The target was glutamate racemase from Hahella, with this sequence: MMANAHETKGPVAPALIIDSGSGGLSIWGHIRRHTPWLPTLYLADFGFYPYGDKSEQEIETRVRHIVEQVCECYPAQLIVVACNTASTVVLDHLRARFQQPVVGVVPAIKTAATHTKKQVIGLLATQGTVRRAYTDELIRDFARHCQVIKVGAPDLVQWGEDWVRGRSPDMARLRGVIQPFLEAEADQVVLGCTHFPLLKPFLYQLAPDINWVDSGEAIARRVAYLLQAQQSEGGEESTSHRAFYSGDKQDSEWERGAMALGFSSAEQIAL

The starting binder was a 113-residue nanobody (VHH): QVQLVESGGGLVQPGRSLRLSCAASGYNLSDGMVAWYRQAPGKQRELVASINQNGSTNYADSVKGRFTISRDNGKNTVYLQMNSLKPEDTAVYYCNVFLFDYWGQGTQVTVSS

The two are predicted to dock like this:
Amino acid sequence: MMANAHETKGPVAPALIIDSGSGGLSIWGHIRRHTPWLPTLYLADFGFYPYGDKSEQEIETRVRHIVEQVCECYPAQLIVVACNTASTVVLDHLRARFQQPVVGVVPAIKTAATHTKKQVIGLLATQGTVRRAYTDELIRDFARHCQVIKVGAPDLVQWGEDWVRGRSPDMARLRGVIQPFLEAEADQVVLGCTHFPLLKPFLYQLAPDINWVDSGEAIARRVAYLLQAQQSEGGEESTSHRAFYSGDKQDSEWERGAMALGFSSAEQIAL
Amino acid sequence: QVQLVESGGGLVQPGRSLRLSCAASGYNLSDGMVAWYRQAPGKQRELVASINQNGSTNYADSVKGRFTISRDNGKNTVYLQMNSLKPEDTAVYYCNVFLFDYWGQGTQVTVSS
Repeated sequence: MMANAHETKGPVAPALIIDSGSGGLSIWGHIRRHTPWLPTLYLADFGFYPYGDKSEQEIETRVRHIVEQVCECYPAQLIVVACNTASTVVLDHLRARFQQPVVGVVPAIKTAATHTKKQVIGLLATQGTVRRAYTDELIRDFARHCQVIKVGAPDLVQWGEDWVRGRSPDMARLRGVIQPFLEAEADQVVLGCTHFPLLKPFLYQLAPDINWVDSGEAIARRVAYLLQAQQSEGGEESTSHRAFYSGDKQDSEWERGAMALGFSSAEQIAL
Repeated sequence: QVQLVESGGGLVQPGRSLRLSCAASGYNLSDGMVAWYRQAPGKQRELVASINQNGSTNYADSVKGRFTISRDNGKNTVYLQMNSLKPEDTAVYYCNVFLFDYWGQGTQVTVSS
């Protein structure tokens, strides 16, 4: 039976945004701006954190389990894998398993290579991302004409986590991390981990002449594009944003940080 | 919809002061990191000052000691007090809410004798 427009007035199903921790909040922020009518579920998987230490099979199994468990209670219309590490592993498996569109994160190497004036660009990422053949292929495909300075900086993941909890990074140590980009005179640096855009204001304070490139705008535009194909016009539903986190211990600082960002709830869940 | 409206810019002589305001509607400025950026003609936009949700502040080296960012939660407004202004402070000043990338239209500050 084909439904007509008169019959389809139910609440808008949310997008599910998954990250190993708080890094996906930068992407969530762009989604809220581009599609303010879209409800969201955000999951920080602190119980499996960090993903960079896990095998590809472990990551695949974990992310599939999250989607299954969360969607059982809160059916989602779209899935965002807001973690660079997870996106390199899980997208094809999730697309084969689930009916919903699945959006992932790709380091913005093409964007940086297109906009550089000096043909010297940087990649700030985790050690795992720096070492992957996939990263080398992106550089070969899109940045062949550039010198690419790669810096693996896994400690910055924790500083992004600290920021959500109301703490600022150690600026002297952050300066040391980015020093190779300054010495090479890079004018574009790709933030190859979704936690790193949370540190953008501090990066601009230290290096205002560098353009710090992330993927959040592009992902939000992709989400908007996919929803436009599926969405009736003019939803009047109240918009709800719910945050969840896994792990054995309650994290009151994270709960307060998430609520301050505009989530209506921030709850520990068992996975 | 979120709107940020900057005000308080103008033409001033070197050594004088201005106070910029960023008033918000549709967003509670106490909930996020609010920043002032500036952009001089032909230059890239640079961060000047920021205030985090817990009230901690950061400043660019070029303005430290001269500029002060503050927030009035009752008026949903963030301020930039700019003292000892120099010609190199001439720029359009923008208010930004970091995580959501909300921007105002900007207010012009011109420091000239």

Residues are numbered sequentially along each chain, without an antibody numbering scheme. All structures and binding effects were evaluated in silico, and none was measured.

The site was mostly helical. The binder's CDR3 loop lay against target Ser26, Trp28, Gly29, Arg32 and Arg33 and, together with CDR1, covered a hydrophobic surface including target Trp163, Leu198, Pro201, Ala260 and Leu261. CDR2 made hydrogen bonds to target Trp163, Gly166 and Gln205. The starting design was the first incumbent, meaning the best design so far, and each step modified the incumbent of the moment.

## Step 1: position 100

The first substitution was phenylalanine 100 to tyrosine. Phe100 had rested against target Trp28, Gly29 and Arg32, with a backbone hydrogen bond to Arg33. The predicted result for binding was a large loss relative to the incumbent. The variant could not be placed reliably, perhaps because the added hydroxyl had no room against the helix.

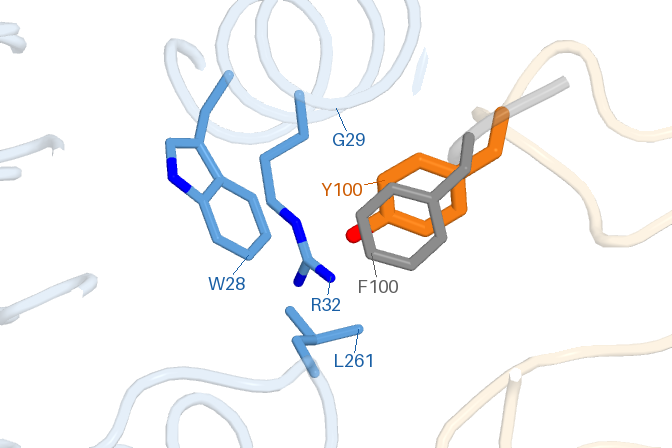
Phenylalanine 100 (gray) to tyrosine (orange), overlaid on the earlier pose, with target Trp28, Gly29 and Arg32 (blue). Here and below, any dashes link polar atoms that lie close in one sampled model; the text follows the consensus of the predictions, so the two can differ.

## Step 2: position 53

Glutamine 53, which only grazed target Trp163 and Val164, was changed to glutamate. Under this substitution, modelled binding was far worse. No dependable pose emerged. Since the two side chains are similar in shape, the likely cost was a negative charge beside a hydrophobic surface.

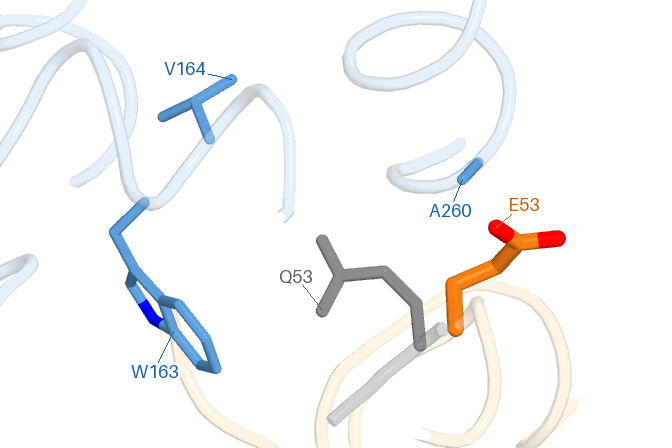
Glutamine 53 to glutamate, with target Trp163, Val164 and Ala260.

## Step 3: position 101

Aspartate 101 to serine replaced a residue lying against target Arg33. Checked in silico, it looked like a severe downgrade. The binder's placement became uncertain, which suggested that the acidic side chain had helped hold CDR3 near the positively charged arginine.

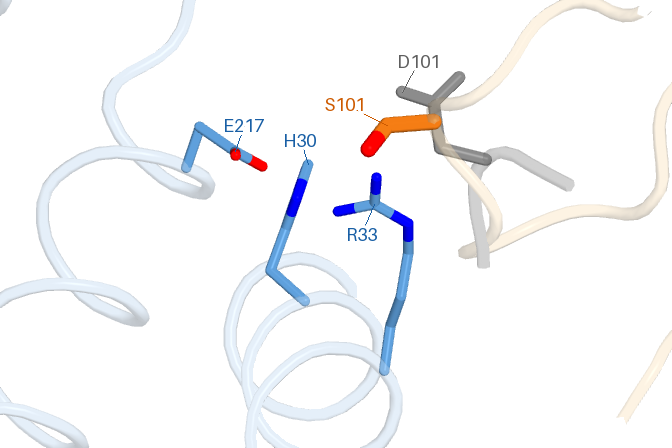
Aspartate 101 to serine, with target His30, Arg33 and Glu217.

## Step 4: positions 98, 101 and 102

This step combined phenylalanine 98 to leucine, aspartate 101 to proline and tyrosine 102 to leucine. Phe98 had contacted target Trp163, Leu198, Lys200 and Pro201, while the other two met Arg33. Introduced into the incumbent, the set produced a large predicted loss in binding. There was no trustworthy complex to inspect, but a smaller side chain at 98, the missing charge or proline's backbone constraint could each have contributed.

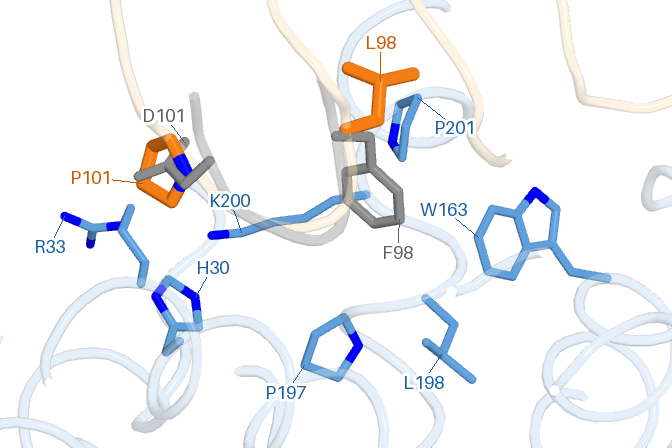
Phenylalanine 98 to leucine and aspartate 101 to proline, overlaid on the earlier pose, with target Arg33, Trp163 and Pro201.

## Step 5: positions 33, 58 and 99

Methionine 33, asparagine 58 and leucine 99 were each changed to serine. Met33 had touched target Trp163, Pro201 and Phe202, Asn58 had brushed Phe202 and Gln205, and Leu99 had met Ser26, Trp28 and Leu261. The combination was expected to weaken the complex greatly. It gave no credible pose, plausibly because small, polar serines could not fill the space of two hydrophobic side chains. The starting design remained the incumbent.

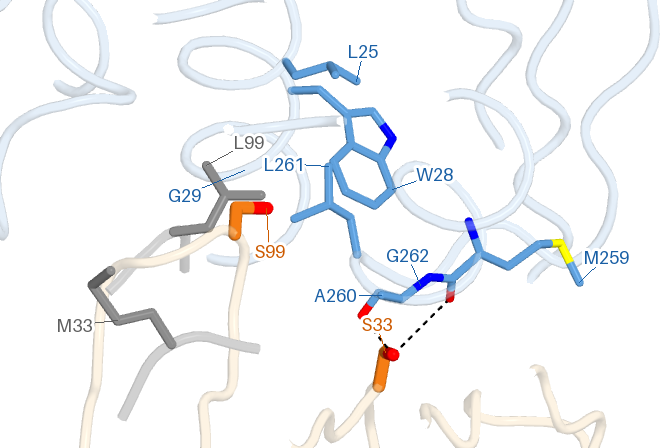
Leucine 99 to serine and methionine 33 to serine, with target Leu25, Trp28 and Leu261.

## Step 6: positions 31, 53 and 100

The substitutions were aspartate 31 to asparagine, glutamine 53 to phenylalanine and phenylalanine 100 to leucine. Asp31 had touched target Ala260, Gln53 had scarcely reached Trp163 and Val164, and Phe100 had covered Trp28, Gly29 and Arg32. When binding was modelled, the result was a gain over the incumbent, and all three were carried forward.

Phe53 now lay against target Arg165, Gly166, Arg256, Gly257 and Ala260. Asn31 kept the contact with target Ala260, and Leu100 kept Trp28 and Arg32. The backbone hydrogen bond to target Arg33 now came from Leu99, while Tyr102 lost its contact with that arginine and Asn52 its hydrogen bond to target Trp163. The new ring was a plausible source of the gain, since glycine and alanine leave shallow surfaces that an aromatic group can cover, but it was never tested alone.

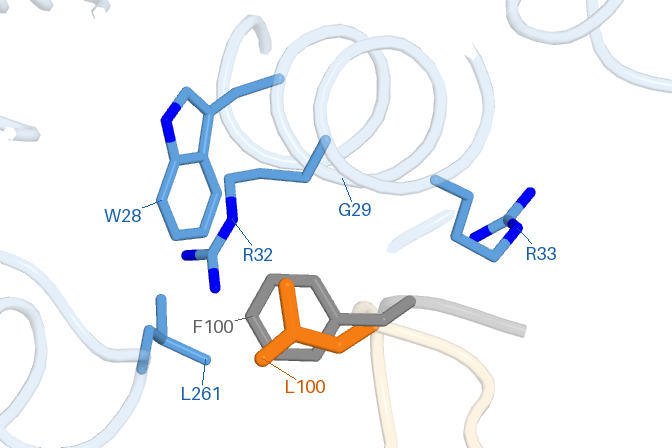
Phenylalanine 100 to leucine, with target Trp28, Arg32 and Arg33.

## Step 7: positions 31, 99 and 100

Asparagine 31 to leucine came with leucine 99 to tyrosine and leucine 100 to phenylalanine. Asn31 had contacted target Ala260, Leu99 had nestled among Leu25, Ser26 and Leu261, and Leu100 had met Trp28 and Arg32. Under these substitutions, predicted binding was much worse, with no reliable pose. Phe100 had been accommodated in the starting design, so suspicion fell more on the other two, particularly the bulky tyrosine.

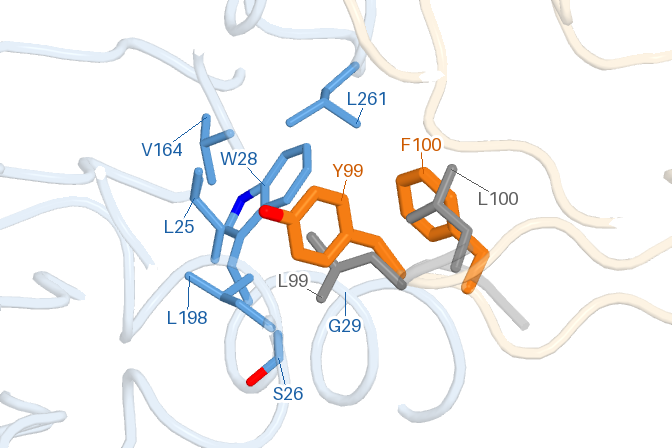
Leucine 99 to tyrosine and leucine 100 to phenylalanine, with target Leu25, Trp28 and Leu261.

## Step 8: position 98

Phenylalanine 98 to leucine was now tried alone, removing a ring that touched target Trp163, Leu198 and Pro201. In silico, it looked like a downgrade. Leu98 retained only target Pro201, and neighboring Leu99 lost target Leu25. Leucine apparently could not span this hydrophobic patch, and Phe98 stayed.

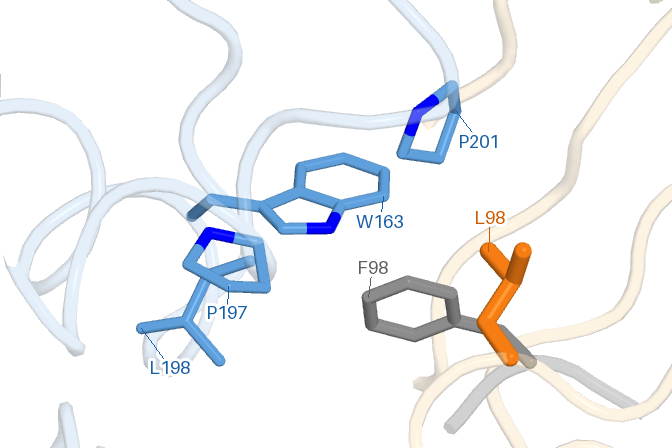
Phenylalanine 98 to leucine, with target Trp163, Leu198 and Pro201.

## Step 9: position 102

Tyrosine 102, by now only skimming target Arg32, was changed to glutamate. Introduced into the incumbent, it produced essentially no net change in predicted binding. Glu102 contacted target Arg33, but pairing opposite charges at the edge of an interface may gain little when water competes. The substitution was not kept.

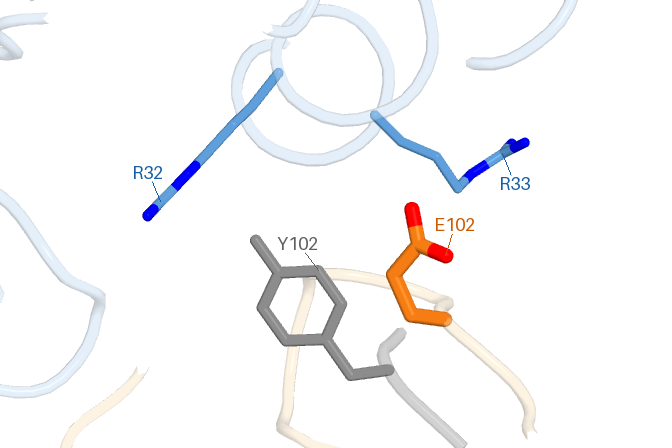
Tyrosine 102 to glutamate, with target Arg32 and Arg33.

## Step 10: positions 54, 59 and 99

This step made asparagine 54 to aspartate, tyrosine 59 to serine and leucine 99 to tryptophan substitutions. Asn54 had hydrogen-bonded to the backbone of target Gly166, Tyr59's backbone had bonded to Gln205, and Leu99 had sat against Leu25, Ser26 and Leu261. The set was expected to weaken the complex sharply, and its geometry was unresolved. Tryptophan may have been too large, and aspartate lacks the side-chain hydrogen-bond donor of asparagine.

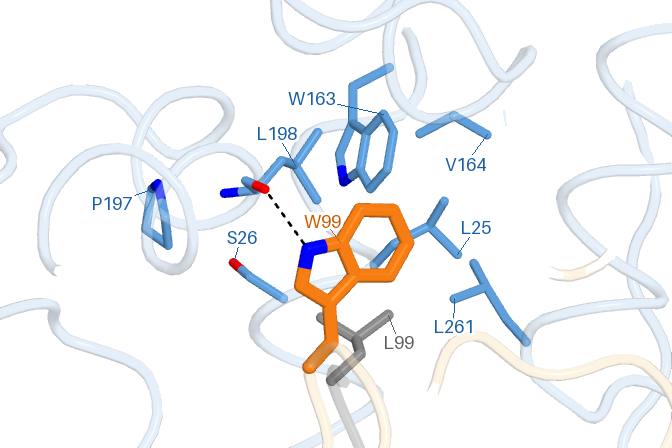
Leucine 99 to tryptophan, with target Leu25, Trp163 and Leu261.

## Step 11: positions 32, 52, 53 and 99

The substitutions were glycine 32 to tyrosine, asparagine 52 to serine, phenylalanine 53 to leucine and leucine 99 to aspartate. Gly32 had just reached target Ala260, Asn52 had touched Trp163, Phe53 had bridged the Gly166 loop and the Gly257 helix, and Leu99 had met Leu25, Ser26 and Leu261. The computed result was a large loss in binding relative to the incumbent. No convincing pose was found. A charge between target leucines was one likely cost, though it could not be separated from the other changes.

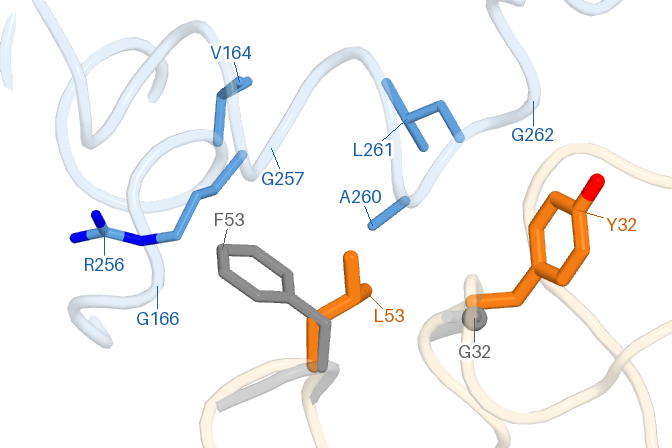
Phenylalanine 53 to leucine and glycine 32 to tyrosine, overlaid on the earlier pose, with target Gly166, Gly257 and Ala260.

## Step 12: positions 53, 98 and 99

Phenylalanine 53 to methionine was combined with phenylalanine 98 to tyrosine and leucine 99 to tyrosine. The old residues had covered the target patches around Gly257, Trp163 and Leu25, respectively. With these substitutions, modelled binding was far worse. The binder had no well-defined position, possibly because two hydroxyls entered hydrophobic surroundings as the flat ring at 53 was removed.

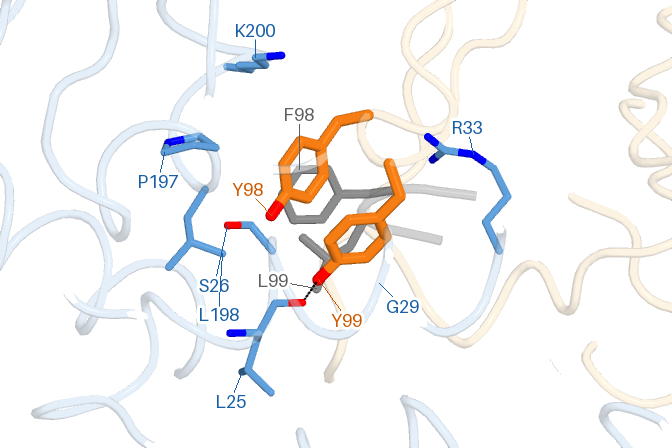
Leucine 99 to tyrosine and phenylalanine 98 to tyrosine, with target Leu25, Ser26 and Leu198.

## Step 13: positions 31, 54, 99 and 100

This variant carried asparagine 31 to tyrosine, asparagine 54 to aspartate, leucine 99 to methionine and leucine 100 to asparagine. The asparagines had engaged target Ala260 and Gly166, and the leucines had lined the target helix from Leu25 to Arg33. Checked computationally, it looked like a major downgrade. With no secure pose, contacts could not explain the result, and the design from step 6 remained the incumbent.

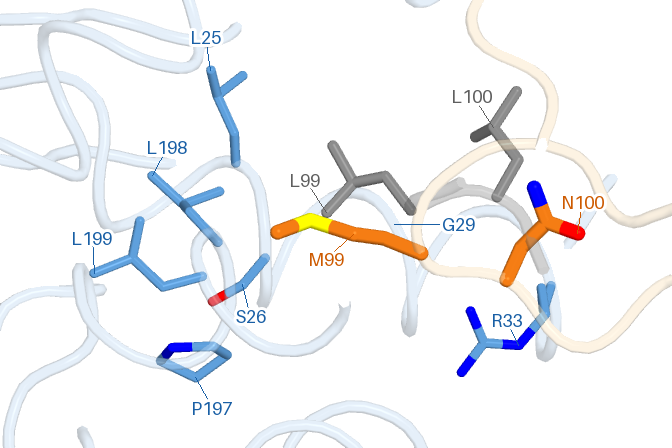
Leucine 99 to methionine and leucine 100 to asparagine, overlaid on the earlier pose, with target Leu25, Gly29 and Arg33.

## Step 14: position 52

Asparagine 52 to methionine replaced a residue that still touched target Trp163 but no longer hydrogen-bonded to it. Introduced into the incumbent, it produced a predicted gain in binding and was kept. Met52 also rested on target Trp163, while Gly32 gained a backbone-to-backbone hydrogen bond with target Ala260 and Phe53 lost target Arg256. A flexible, nonpolar side chain probably suited the indole better than an amide that had lost its partner, and may have let CDR1 settle closer.

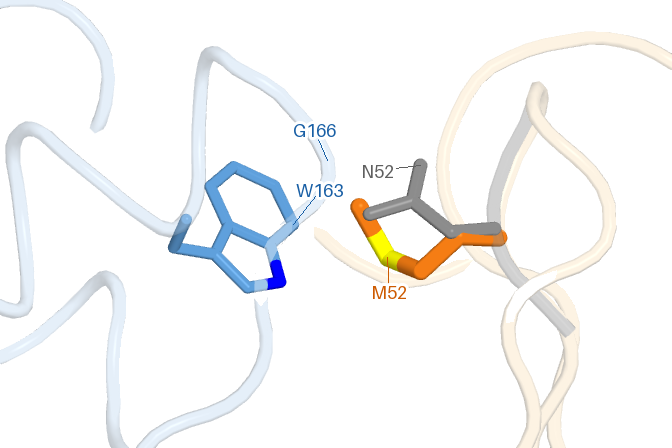
Asparagine 52 to methionine, with target Trp163 and Gly166.

## Step 15: positions 32, 52 and 54

Glycine 32 to serine came with methionine 52 to phenylalanine and asparagine 54 to proline. Gly32 and Asn54 had hydrogen-bonded to the target backbone at Ala260 and Gly166, and Met52 had contacted Trp163. The trio was expected to weaken the complex severely and was dropped.

Phe52 still met target Trp163, but both hydrogen bonds disappeared and Phe53 lost target Arg165 and Gly166. A new bond from Ser56 to target Ser168 apparently did not compensate. Proline's rigidity and lack of a donor may have loosened CDR2's hold on the target loop.

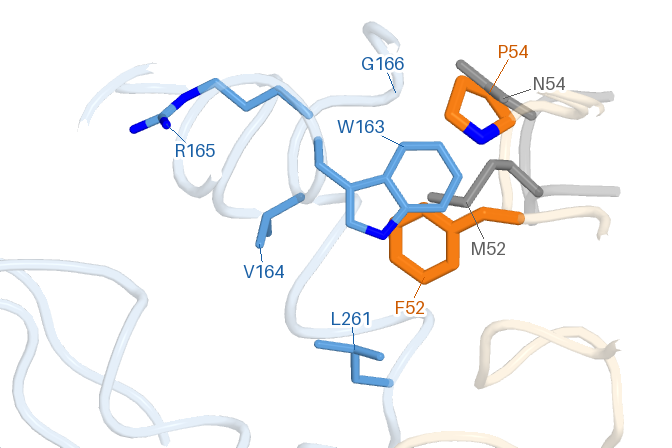
Methionine 52 to phenylalanine and asparagine 54 to proline, with target Trp163, Arg165 and Gly166.

## Step 16: positions 32, 33, 56 and 98

The substitutions were glycine 32 to lysine, methionine 33 to phenylalanine, serine 56 to asparagine and phenylalanine 98 to isoleucine. Gly32 had bonded to target Ala260, and Ser56 had grazed Gly166 and Ser168. Met33 and Phe98 had shared target Trp163 and Pro201, the former also reaching Phe202 and the latter Leu198 and Lys200. The predicted result was a gain in binding over the incumbent, and all four were kept.

Phe33 contacted target Trp163, Val164, Ala260 and Leu261, Ile98 held Trp163 and Pro201, and Asn56 hydrogen-bonded to the Gly166 backbone. Lys32 touched target Ala260 without the earlier hydrogen bond, and Asn31 lost that contact. Met52 moved from target Trp163 to Arg167 and Ser168, while framework Glu46 reached target Pro208. The larger residue at 33 may have complemented the smaller one at 98, although no substitution could be credited individually.

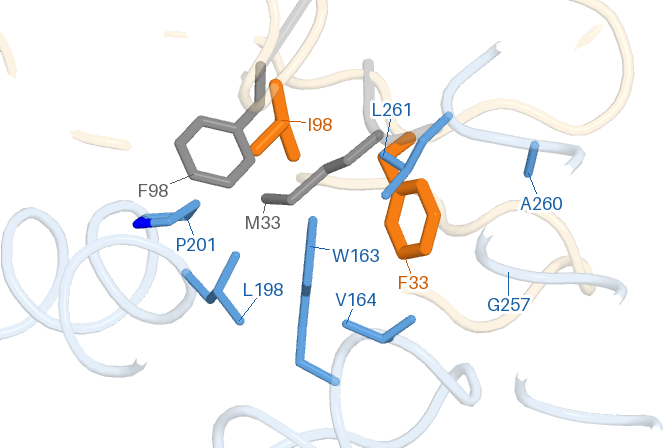
Methionine 33 to phenylalanine and phenylalanine 98 to isoleucine, with target Trp163, Val164, Pro201 and Leu261.

## The resulting design

The best design came from step 16 and was predicted, with a confidently modelled interface, to bind far better than the start: QVQLVESGGGLVQPGRSLRLSCAASGYNLSNKFVAWYRQAPGKQRELVASIMFNGNTNYADSVKGRFTISRDNGKNTVYLQMNSLKPEDTAVYYCNVILLDYWGQGTQVTVSS

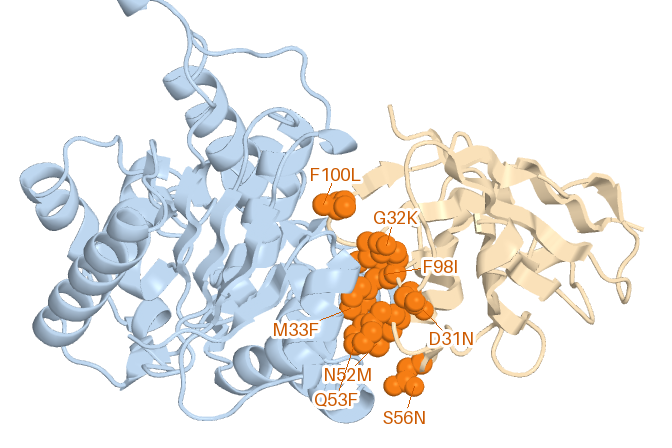
The final complex, with the target pale blue, the binder pale orange and side chains differing from the start as orange spheres.

The design accumulated Asn31, Lys32, Phe33, Met52, Phe53, Asn56, Ile98 and Leu100. The predictions favored a hydrophobic center, with binder Phe33 and Ile98 around target Trp163, an aromatic ring at 53 between target Gly166 and Gly257, and leucines at 99 and 100 along the helix bearing target Leu25 and Trp28. Methionine at 52 was the only gain shown by a single substitution, so the other changes were supported only as sets.

Around that center, the favored design had asparagines at 54 and 56 bonding to the backbone of target Gly166, Asn58 and the Tyr59 backbone bonding to target Gln205, and an acidic residue at 101 beside target Arg33. Position 102 tolerated glutamate without benefit.

In the backgrounds tested, the predictions argued against glutamate at 53, leucine at 98, tyrosine at 100 and serine at 101. Every variant that replaced Leu99 or Asn54 also fared far worse. Those variants always carried other substitutions, but the predictions favored leaving both residues in place.